Engineer: Which surface of the target does the binder cover?

Analyst: A largely helical face, with neighbouring loops, on the Rap1a immunity protein domain-containing protein from Enterobacteriaceae. Both the structures and the verdicts on binding come from computation, not measurement.

Engineer: The target sequence is: MSADRFAKAWLSKTNERERIKANMYLLGVVDASEGTAWCKGRPFLPNTLHEFLYSRFANLSKQQGDERASKIIIDGMKELRPCKKESDK

The starting nanobody, numbered sequentially rather than by an antibody scheme, is: QVQLVETGGGLVQAGGSLRLSCAASGNILAFNSMGWYRQAPGKQRELVAAIFDSGNTYYADSVQGRFTISRDNAKNAVYLQMNSLTPEDTAVYFCNARLRYGGGSSGKYNYWGQGTQVTVSS

The predicted pose of the binder on its target:
Amino acid sequence: MSADRFAKAWLSKTNERERIKANMYLLGVVDASEGTAWCKGRPFLPNTLHEFLYSRFANLSKQQGDERASKIIIDGMKELRPCKKESDK
Amino acid sequence: QVQLVETGGGLVQAGGSLRLSCAASGNILAFNSMGWYRQAPGKQRELVAAIFDSGNTYYADSVQGRFTISRDNAKNAVYLQMNSLTPEDTAVYFCNARLRYGGGSSGKYNYWGQGTQVTVSS
Repeated sequence: MSADRFAKAWLSKTNERERIKANMYLLGVVDASEGTAWCKGRPFLPNTLHEFLYSRFANLSKQQGDERASKIIIDGMKELRPCKKESDK
Repeated sequence: QVQLVETGGGLVQAGGSLRLSCAASGNILAFNSMGWYRQAPGKQRELVAAIFDSGNTYYADSVQGRFTISRDNAKNAVYLQMNSLTPEDTAVYFCNARLRYGGGSSGKYNYWGQGTQVTVSS
């Protein structure tokens, strides 16, 4: 989904149903990309993952809002827990 | 804009301790987090520790229980107390700060220091 659609749902202060849907999307992207884009370590607490990724979705420009939310999530996870193999930057 | 300046690196014997400091110069921005990354020769830069606006902290598995991150909002500074150092902790340590805004994949919300060398001898 688009970053704009994801951000509106995930950061909503009034719509719990949309926050739950966005959290499930987030967890799905994180799970599907483990071992390829980023590597497993000690489990993130749900609140900790939210704190790490928040800035990537806050106050998006129109152009940033058209980016793929899954790409932004994966880029964030790669920054936090890159795979240990030296072949990866 | 914002400049991050690290201090406190150096040479230390295994089992020793160091305290890194990072101060933001210029006007204080609304940071979502401040933290420390490290990069050893030939390796990717990795997250070591972070402290958030909430007061919550994060530590990499490799440093849990040995390193402590703290923040002094009055000084606009973040500190990393590193205890029980081993040669595997040898790296350049970078201070990082994330703004609350400016996201996407381009990463313009991140600020990085120049890095400070930490060398742990056996």

The first step swaps F to W at position 52 in CDR2, where the ring rests on the target's E51 and F52. True or false: predicted binding strengthens.

Analyst: False; it is essentially unchanged, so F stays. The pose shifts, and W touches the same residues while hydrogen-bonding to the E51 backbone. A larger aromatic seems tolerated here.

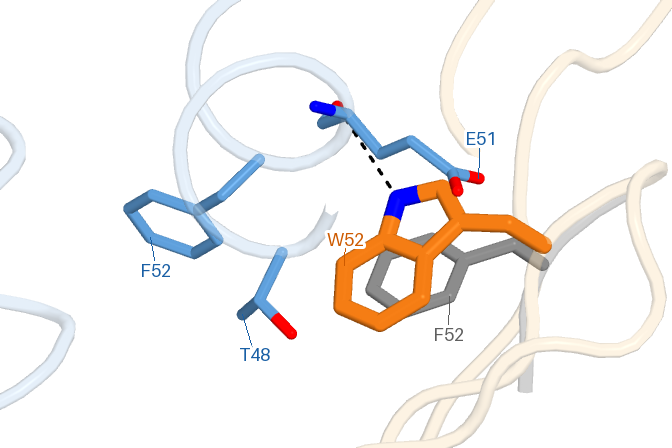
F to W at position 52 beside the target's T48, E51 and F52, with the old side chain gray, the new one orange and the target blue. Dashes in these pictures mark polar contacts in a single prediction; the text goes by what most predictions agree on, which may be fewer bonds.

Engineer: Which direction does predicted binding move with G to V at position 102? This CDR3 residue only grazes the target's S55, A58 and Q64.

Analyst: Upward, making this the best design so far. V102 hydrogen-bonds through its backbone to the target's N59, and in a shifted pose the binder's Y37 reaches the target's E79 and its Y58 reaches L80. Repositioning may matter more than the side chain itself.

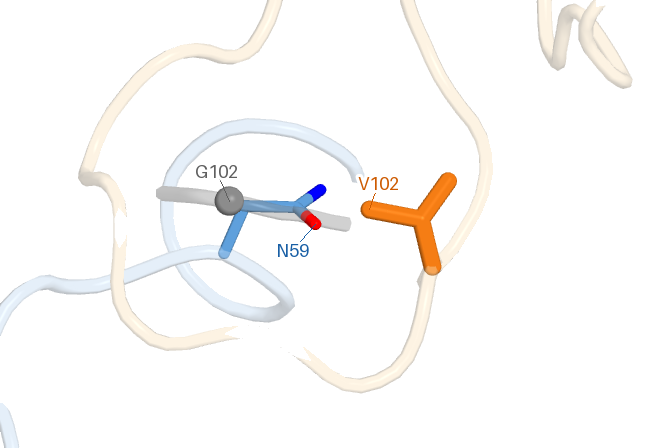
G to V at position 102 near the target's N59, with the old binder laid onto the new pose.

Engineer: Would S to D at position 105, where CDR3 now brushes the target's L60, S61 and K62, make modelled binding worse or better?

Analyst: Neither, so S stays. D merely skims S61 and K62, forming no salt bridge, and is probably too peripheral to matter.

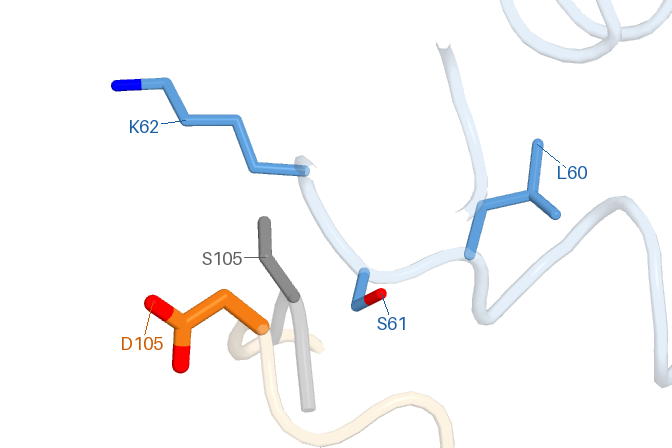
S to D at position 105 near the target's L60, S61 and K62.

Engineer: The backbone of CDR2's Y59 hydrogen-bonds to the target's R42. True or false: Y to F at position 59 strengthens predicted binding.

Analyst: False; it holds level, and Y stays. F makes no lasting contact with the target, which suggests the bond to R42 contributes little.

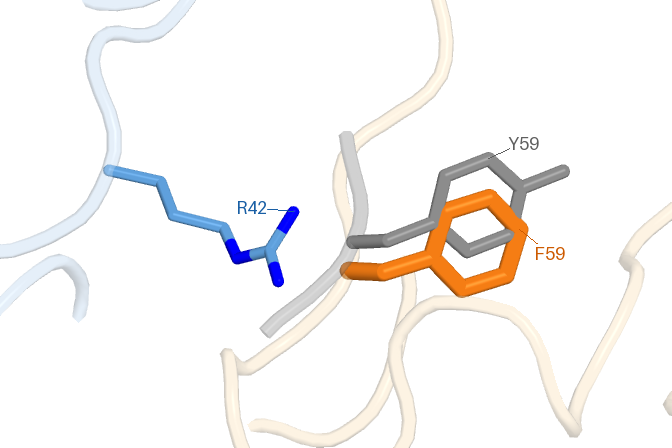
Y to F at position 59 near the target's R42.

Engineer: CDR3's R98 lies against the target's F52 and forms a salt bridge with its E79. Where does computed binding go with R to L at position 98?

Analyst: Downward, so R remains. L only brushes the target's F52, S55 and R56. Being shorter and uncharged, it cannot pair with E79, a likely part of the cost.

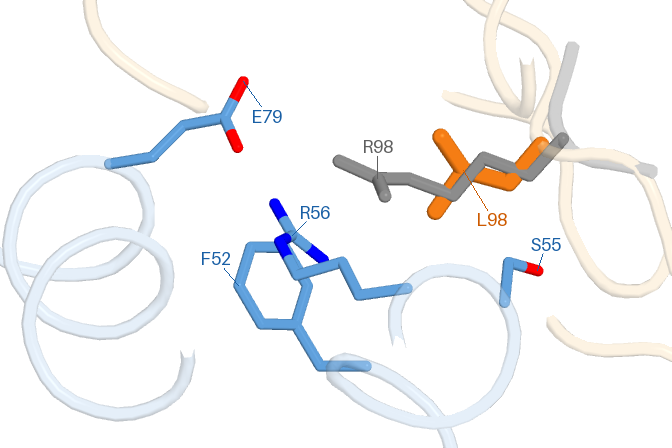
R to L at position 98 among the target's F52, S55, R56 and E79.

Engineer: Next come Y to F at position 58 and Y to R at position 101. CDR2's Y58 touches the target's T48, L80 and R81, hydrogen-bonding to R81 and the L80 backbone, while CDR3's Y101 leans on its A58. Is the pair predicted to hurt or help?

Analyst: To help, and both enter the best design so far. F58 gives up the hydrogen bonds but keeps those neighbours and adds the target's F44, while R101 only skims its Y54, A58 and N59. A plain ring may suit that partly greasy patch, though neither swap can take the credit alone.

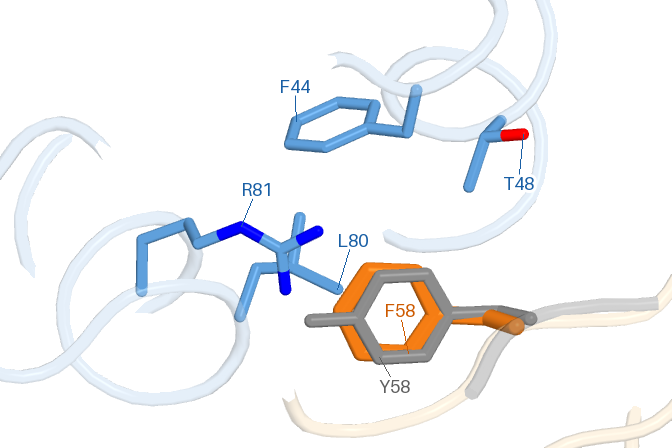
Y to F at position 58 among the target's F44, T48, L80 and R81.

Engineer: Now D to L at position 53, with V to G at position 102. CDR2's D53 sits near the target's similarly negative E51, and V102 touches and backbone-bonds to its N59. True or false: predicted binding improves.

Analyst: True, and both carry into the best design so far. L53 has no stable target contact, G102 keeps the backbone bond, and the binder's R100 gains a hydrogen bond to the target's Y54. Relief of charge repulsion is plausible, but the swaps are not separated. The N59 bond evidently does not need V.

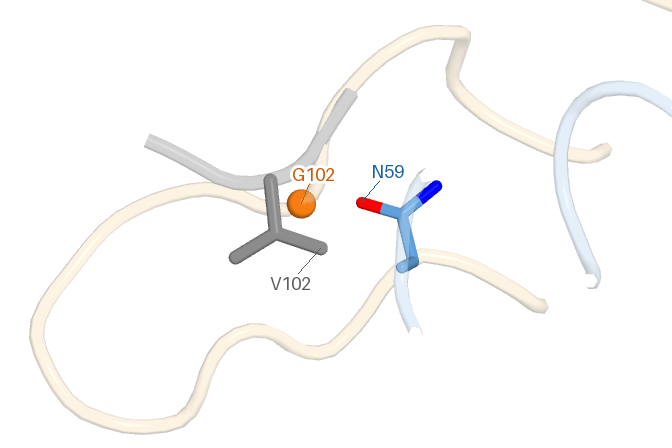
V to G at position 102 beside the target's N59.

Engineer: Which way does modelled binding move with F to L at position 52 plus N to G at position 56? In CDR2, F52 rests on the target's E51 and F52, and N56 hydrogen-bonds to that E51.

Analyst: Sharply downward, so neither is kept. L still touches both residues and adds T48, but G56 loses steady contact. The pose shifts, and the binder's L47 leaves the target's F52. Losing either the ring or the polar side chain could be responsible.

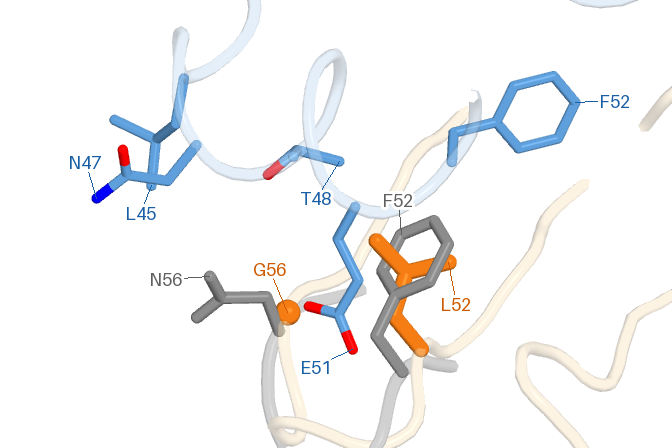
F to L at position 52 and N to G at position 56, with the target's L45, N47, T48, E51 and F52.

Engineer: In CDR3, L99's backbone bonds to the target's S55, and R101 now bonds to the backbone of its A58. Would L to W at position 99 with R to Y at position 101 make predicted binding worse or better?

Analyst: Much worse, and both are dropped. W99 only grazes S55, Y101 lies against A58 and N59, and in the shifted pose the binder's R100 loses its bond to the target's Y54. The bulky rings may unseat the loop, but the blame cannot be divided.

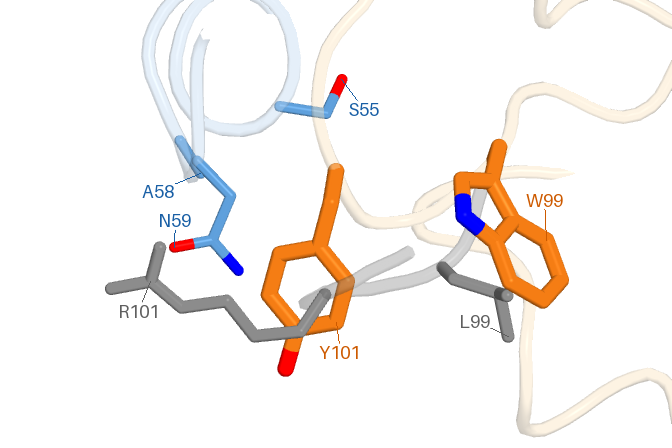
L to W at position 99 and R to Y at position 101, near the target's S55, A58 and N59.

Engineer: CDR3's Y109 lies across the target's S55, R56 and N59. True or false: Y to Q at position 109 strengthens computed binding.

Analyst: False; it gets far weaker, so Y stays. Q hydrogen-bonds to the target's Q64 and the backbones of R56 and N59, yet the binder's L99 loses its bond to S55 and its R100 leaves Y54. The broad ring probably braces the loop in a way those new bonds cannot.

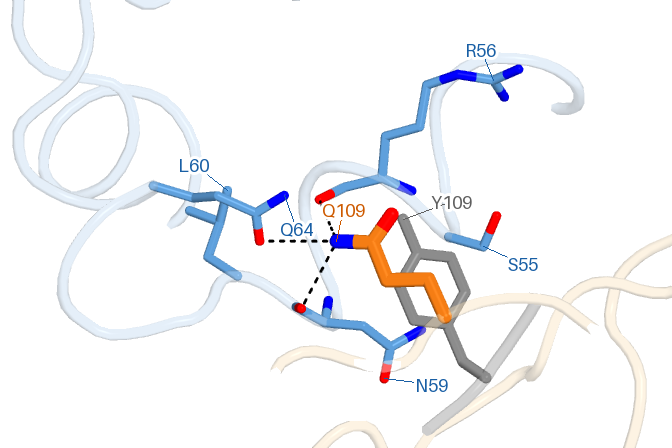
Y to Q at position 109 near the target's S55, R56, N59, L60 and Q64.

Engineer: The binder's F58 nestles among the target's F44, T48, L80 and R81. Which direction does predicted binding take with F to D at position 58?

Analyst: Steeply downward, and F is retained. D keeps T48 and forms a salt bridge with R81, but the binder's D61 loses its own bridge to that residue. Contact with F44 and L80 also goes, so charge seems a poor trade for nonpolar surface.

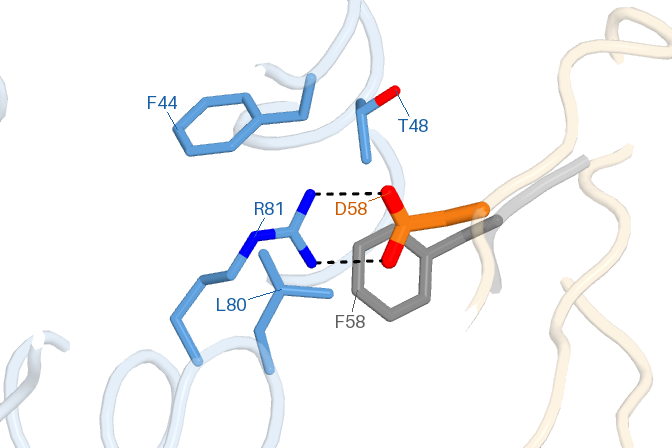
F to D at position 58 among the target's F44, T48, L80 and R81.

Engineer: Would F to L at position 52 alone, replacing the ring against the target's E51 and F52, leave modelled binding worse or better?

Analyst: Far worse, so F stays. L touches T48 and E51 but misses the target's F52, and the pose shifts, breaking the bond from the binder's N56 to E51. This swap is damaging even without G56. Since W is tolerated, the position appears to need an aromatic ring.

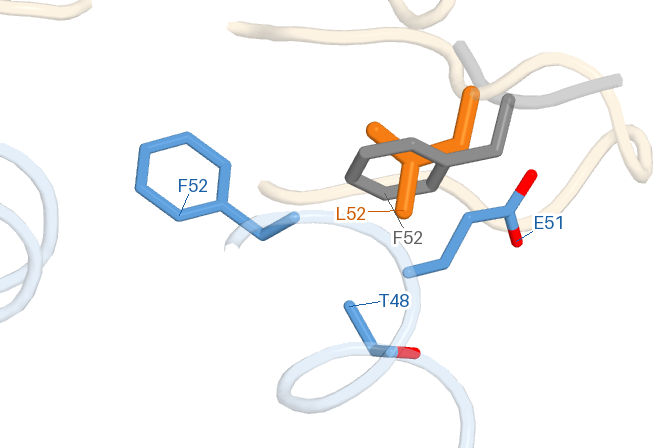
F to L at position 52 beside the target's T48, E51 and F52.

Engineer: True or false: R to V at position 101, where the binder bonds to the target's A58 backbone, strengthens predicted binding.

Analyst: False; it falls a long way, and R stays. V touches N59 instead, the pose shifts, and the binder's L99 loses its bond to the target's S55. The long polar side chain may help hold CDR3 in place.

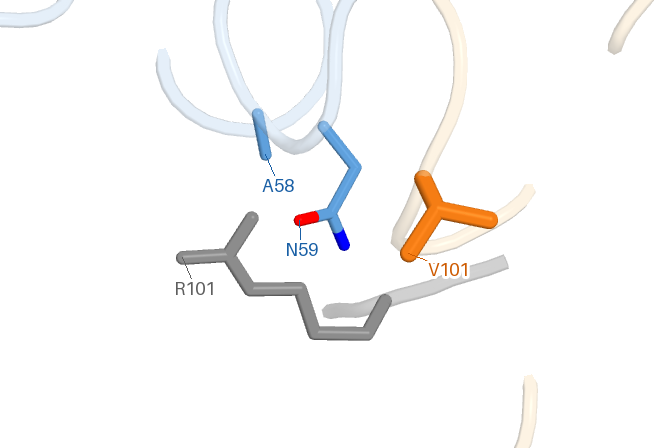
R to V at position 101 near the target's A58 and N59.

Engineer: Where does computed binding go with L to S at position 99 and R to V at position 100? L99's backbone bonds to the target's S55, while R100 touches and hydrogen-bonds to its Y54 and backbone-bonds to N59.

Analyst: Far downward, so neither carries forward. S99 only brushes S55, and V100 keeps just the N59 bond. The binder's R101 and G102 lose their bonds too, suggesting that these loop contacts depend on one another, though either swap could be the cause.

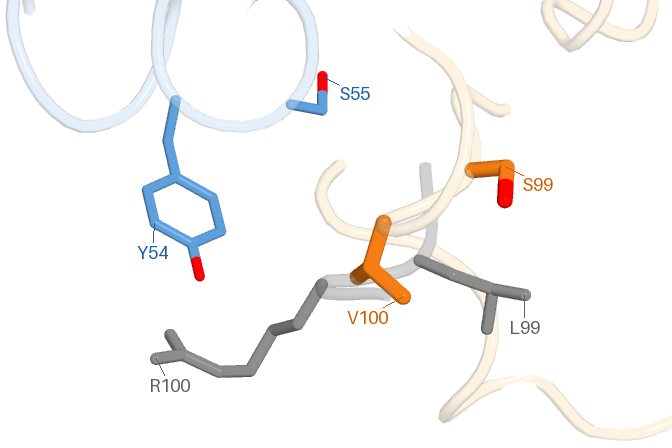
L to S at position 99 and R to V at position 100, near the target's Y54 and S55.

Engineer: Would F to L at position 58, in that patch of the target's F44, T48, L80 and R81, make predicted binding worse or better?

Analyst: Worse, though less so than D, and F remains. L holds T48 and L80 but loses F44 and R81. Greasiness seems to help, while spanning the patch probably takes a ring.

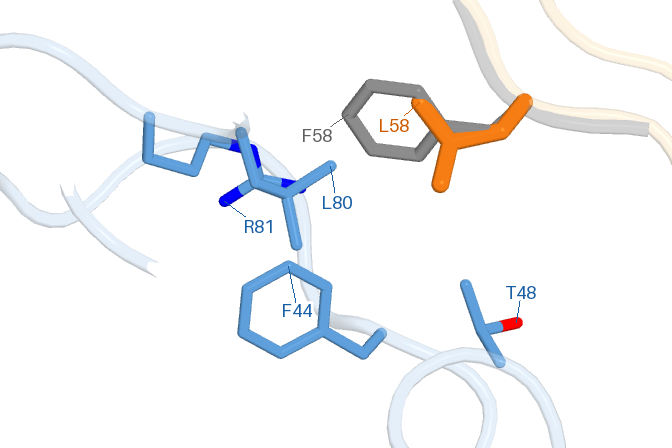
F to L at position 58 among the target's F44, T48, L80 and R81.

Engineer: Take N to T at position 32 with R to H at position 101. CDR1's N32 bonds to the target's E51 backbone and touches its Y54, and R101 bonds to the A58 backbone. True or false: predicted binding strengthens.

Analyst: False; it weakens greatly, and both are set aside. T32 merely skims the target's E51, Y54 and S55, and H101 its Y54, A58 and N59. Each loses a hydrogen bond, perhaps through altered reach, so neither can be singled out.

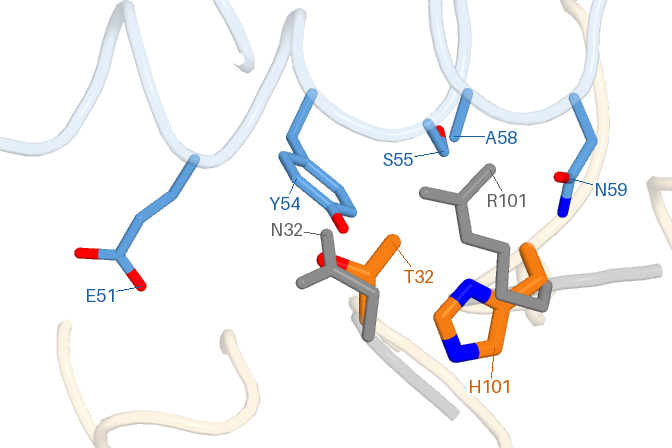
N to T at position 32 and R to H at position 101, near the target's E51, Y54, S55, A58 and N59.

Engineer: Which design comes out best overall?

Analyst: The one with D to L at position 53, Y to F at position 58 and Y to R at position 101, with position 102 back at G. It is predicted to bind far better than the start, with a confidently modelled interface.

Its sequence is: QVQLVETGGGLVQAGGSLRLSCAASGNILAFNSMGWYRQAPGKQRELVAAIFLSGNTFYADSVQGRFTISRDNAKNAVYLQMNSLTPEDTAVYFCNARLRRGGGSSGKYNYWGQGTQVTVSS

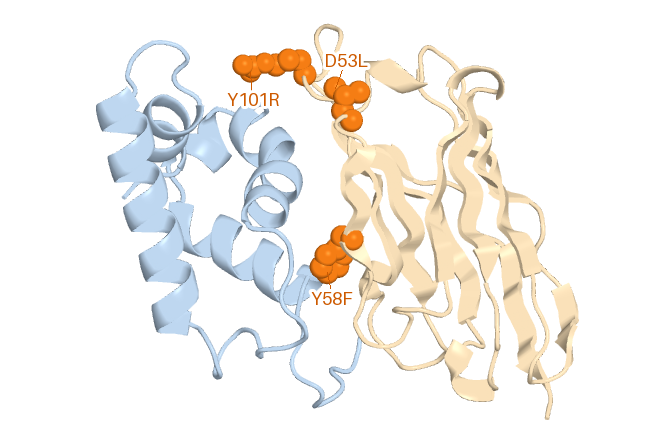
The whole final complex, with the target pale blue, the binder pale orange and side chains differing from the start as orange spheres.

Engineer: So what does this target want from a binder?

Analyst: The predictions favor aromatic rings at binder position 52, against the target's E51 and F52, at 58, across its F44, T48, L80 and R81, and at 109, over its S55, R56 and N59. They favor R at 101, reaching the target's A58 backbone, and R over L at 98, although the final model lacks that residue's salt bridge to E79.

Evidence from paired swaps, which is less certain, supports keeping the binder's N32, L99 and R100 and avoiding negative charge at 53, near the target's E51. Binder positions 59 and 105 tolerate the swaps tried. Above all, the predictions argue against trading the rings for smaller side chains, even ones that offer new hydrogen bonds or a salt bridge.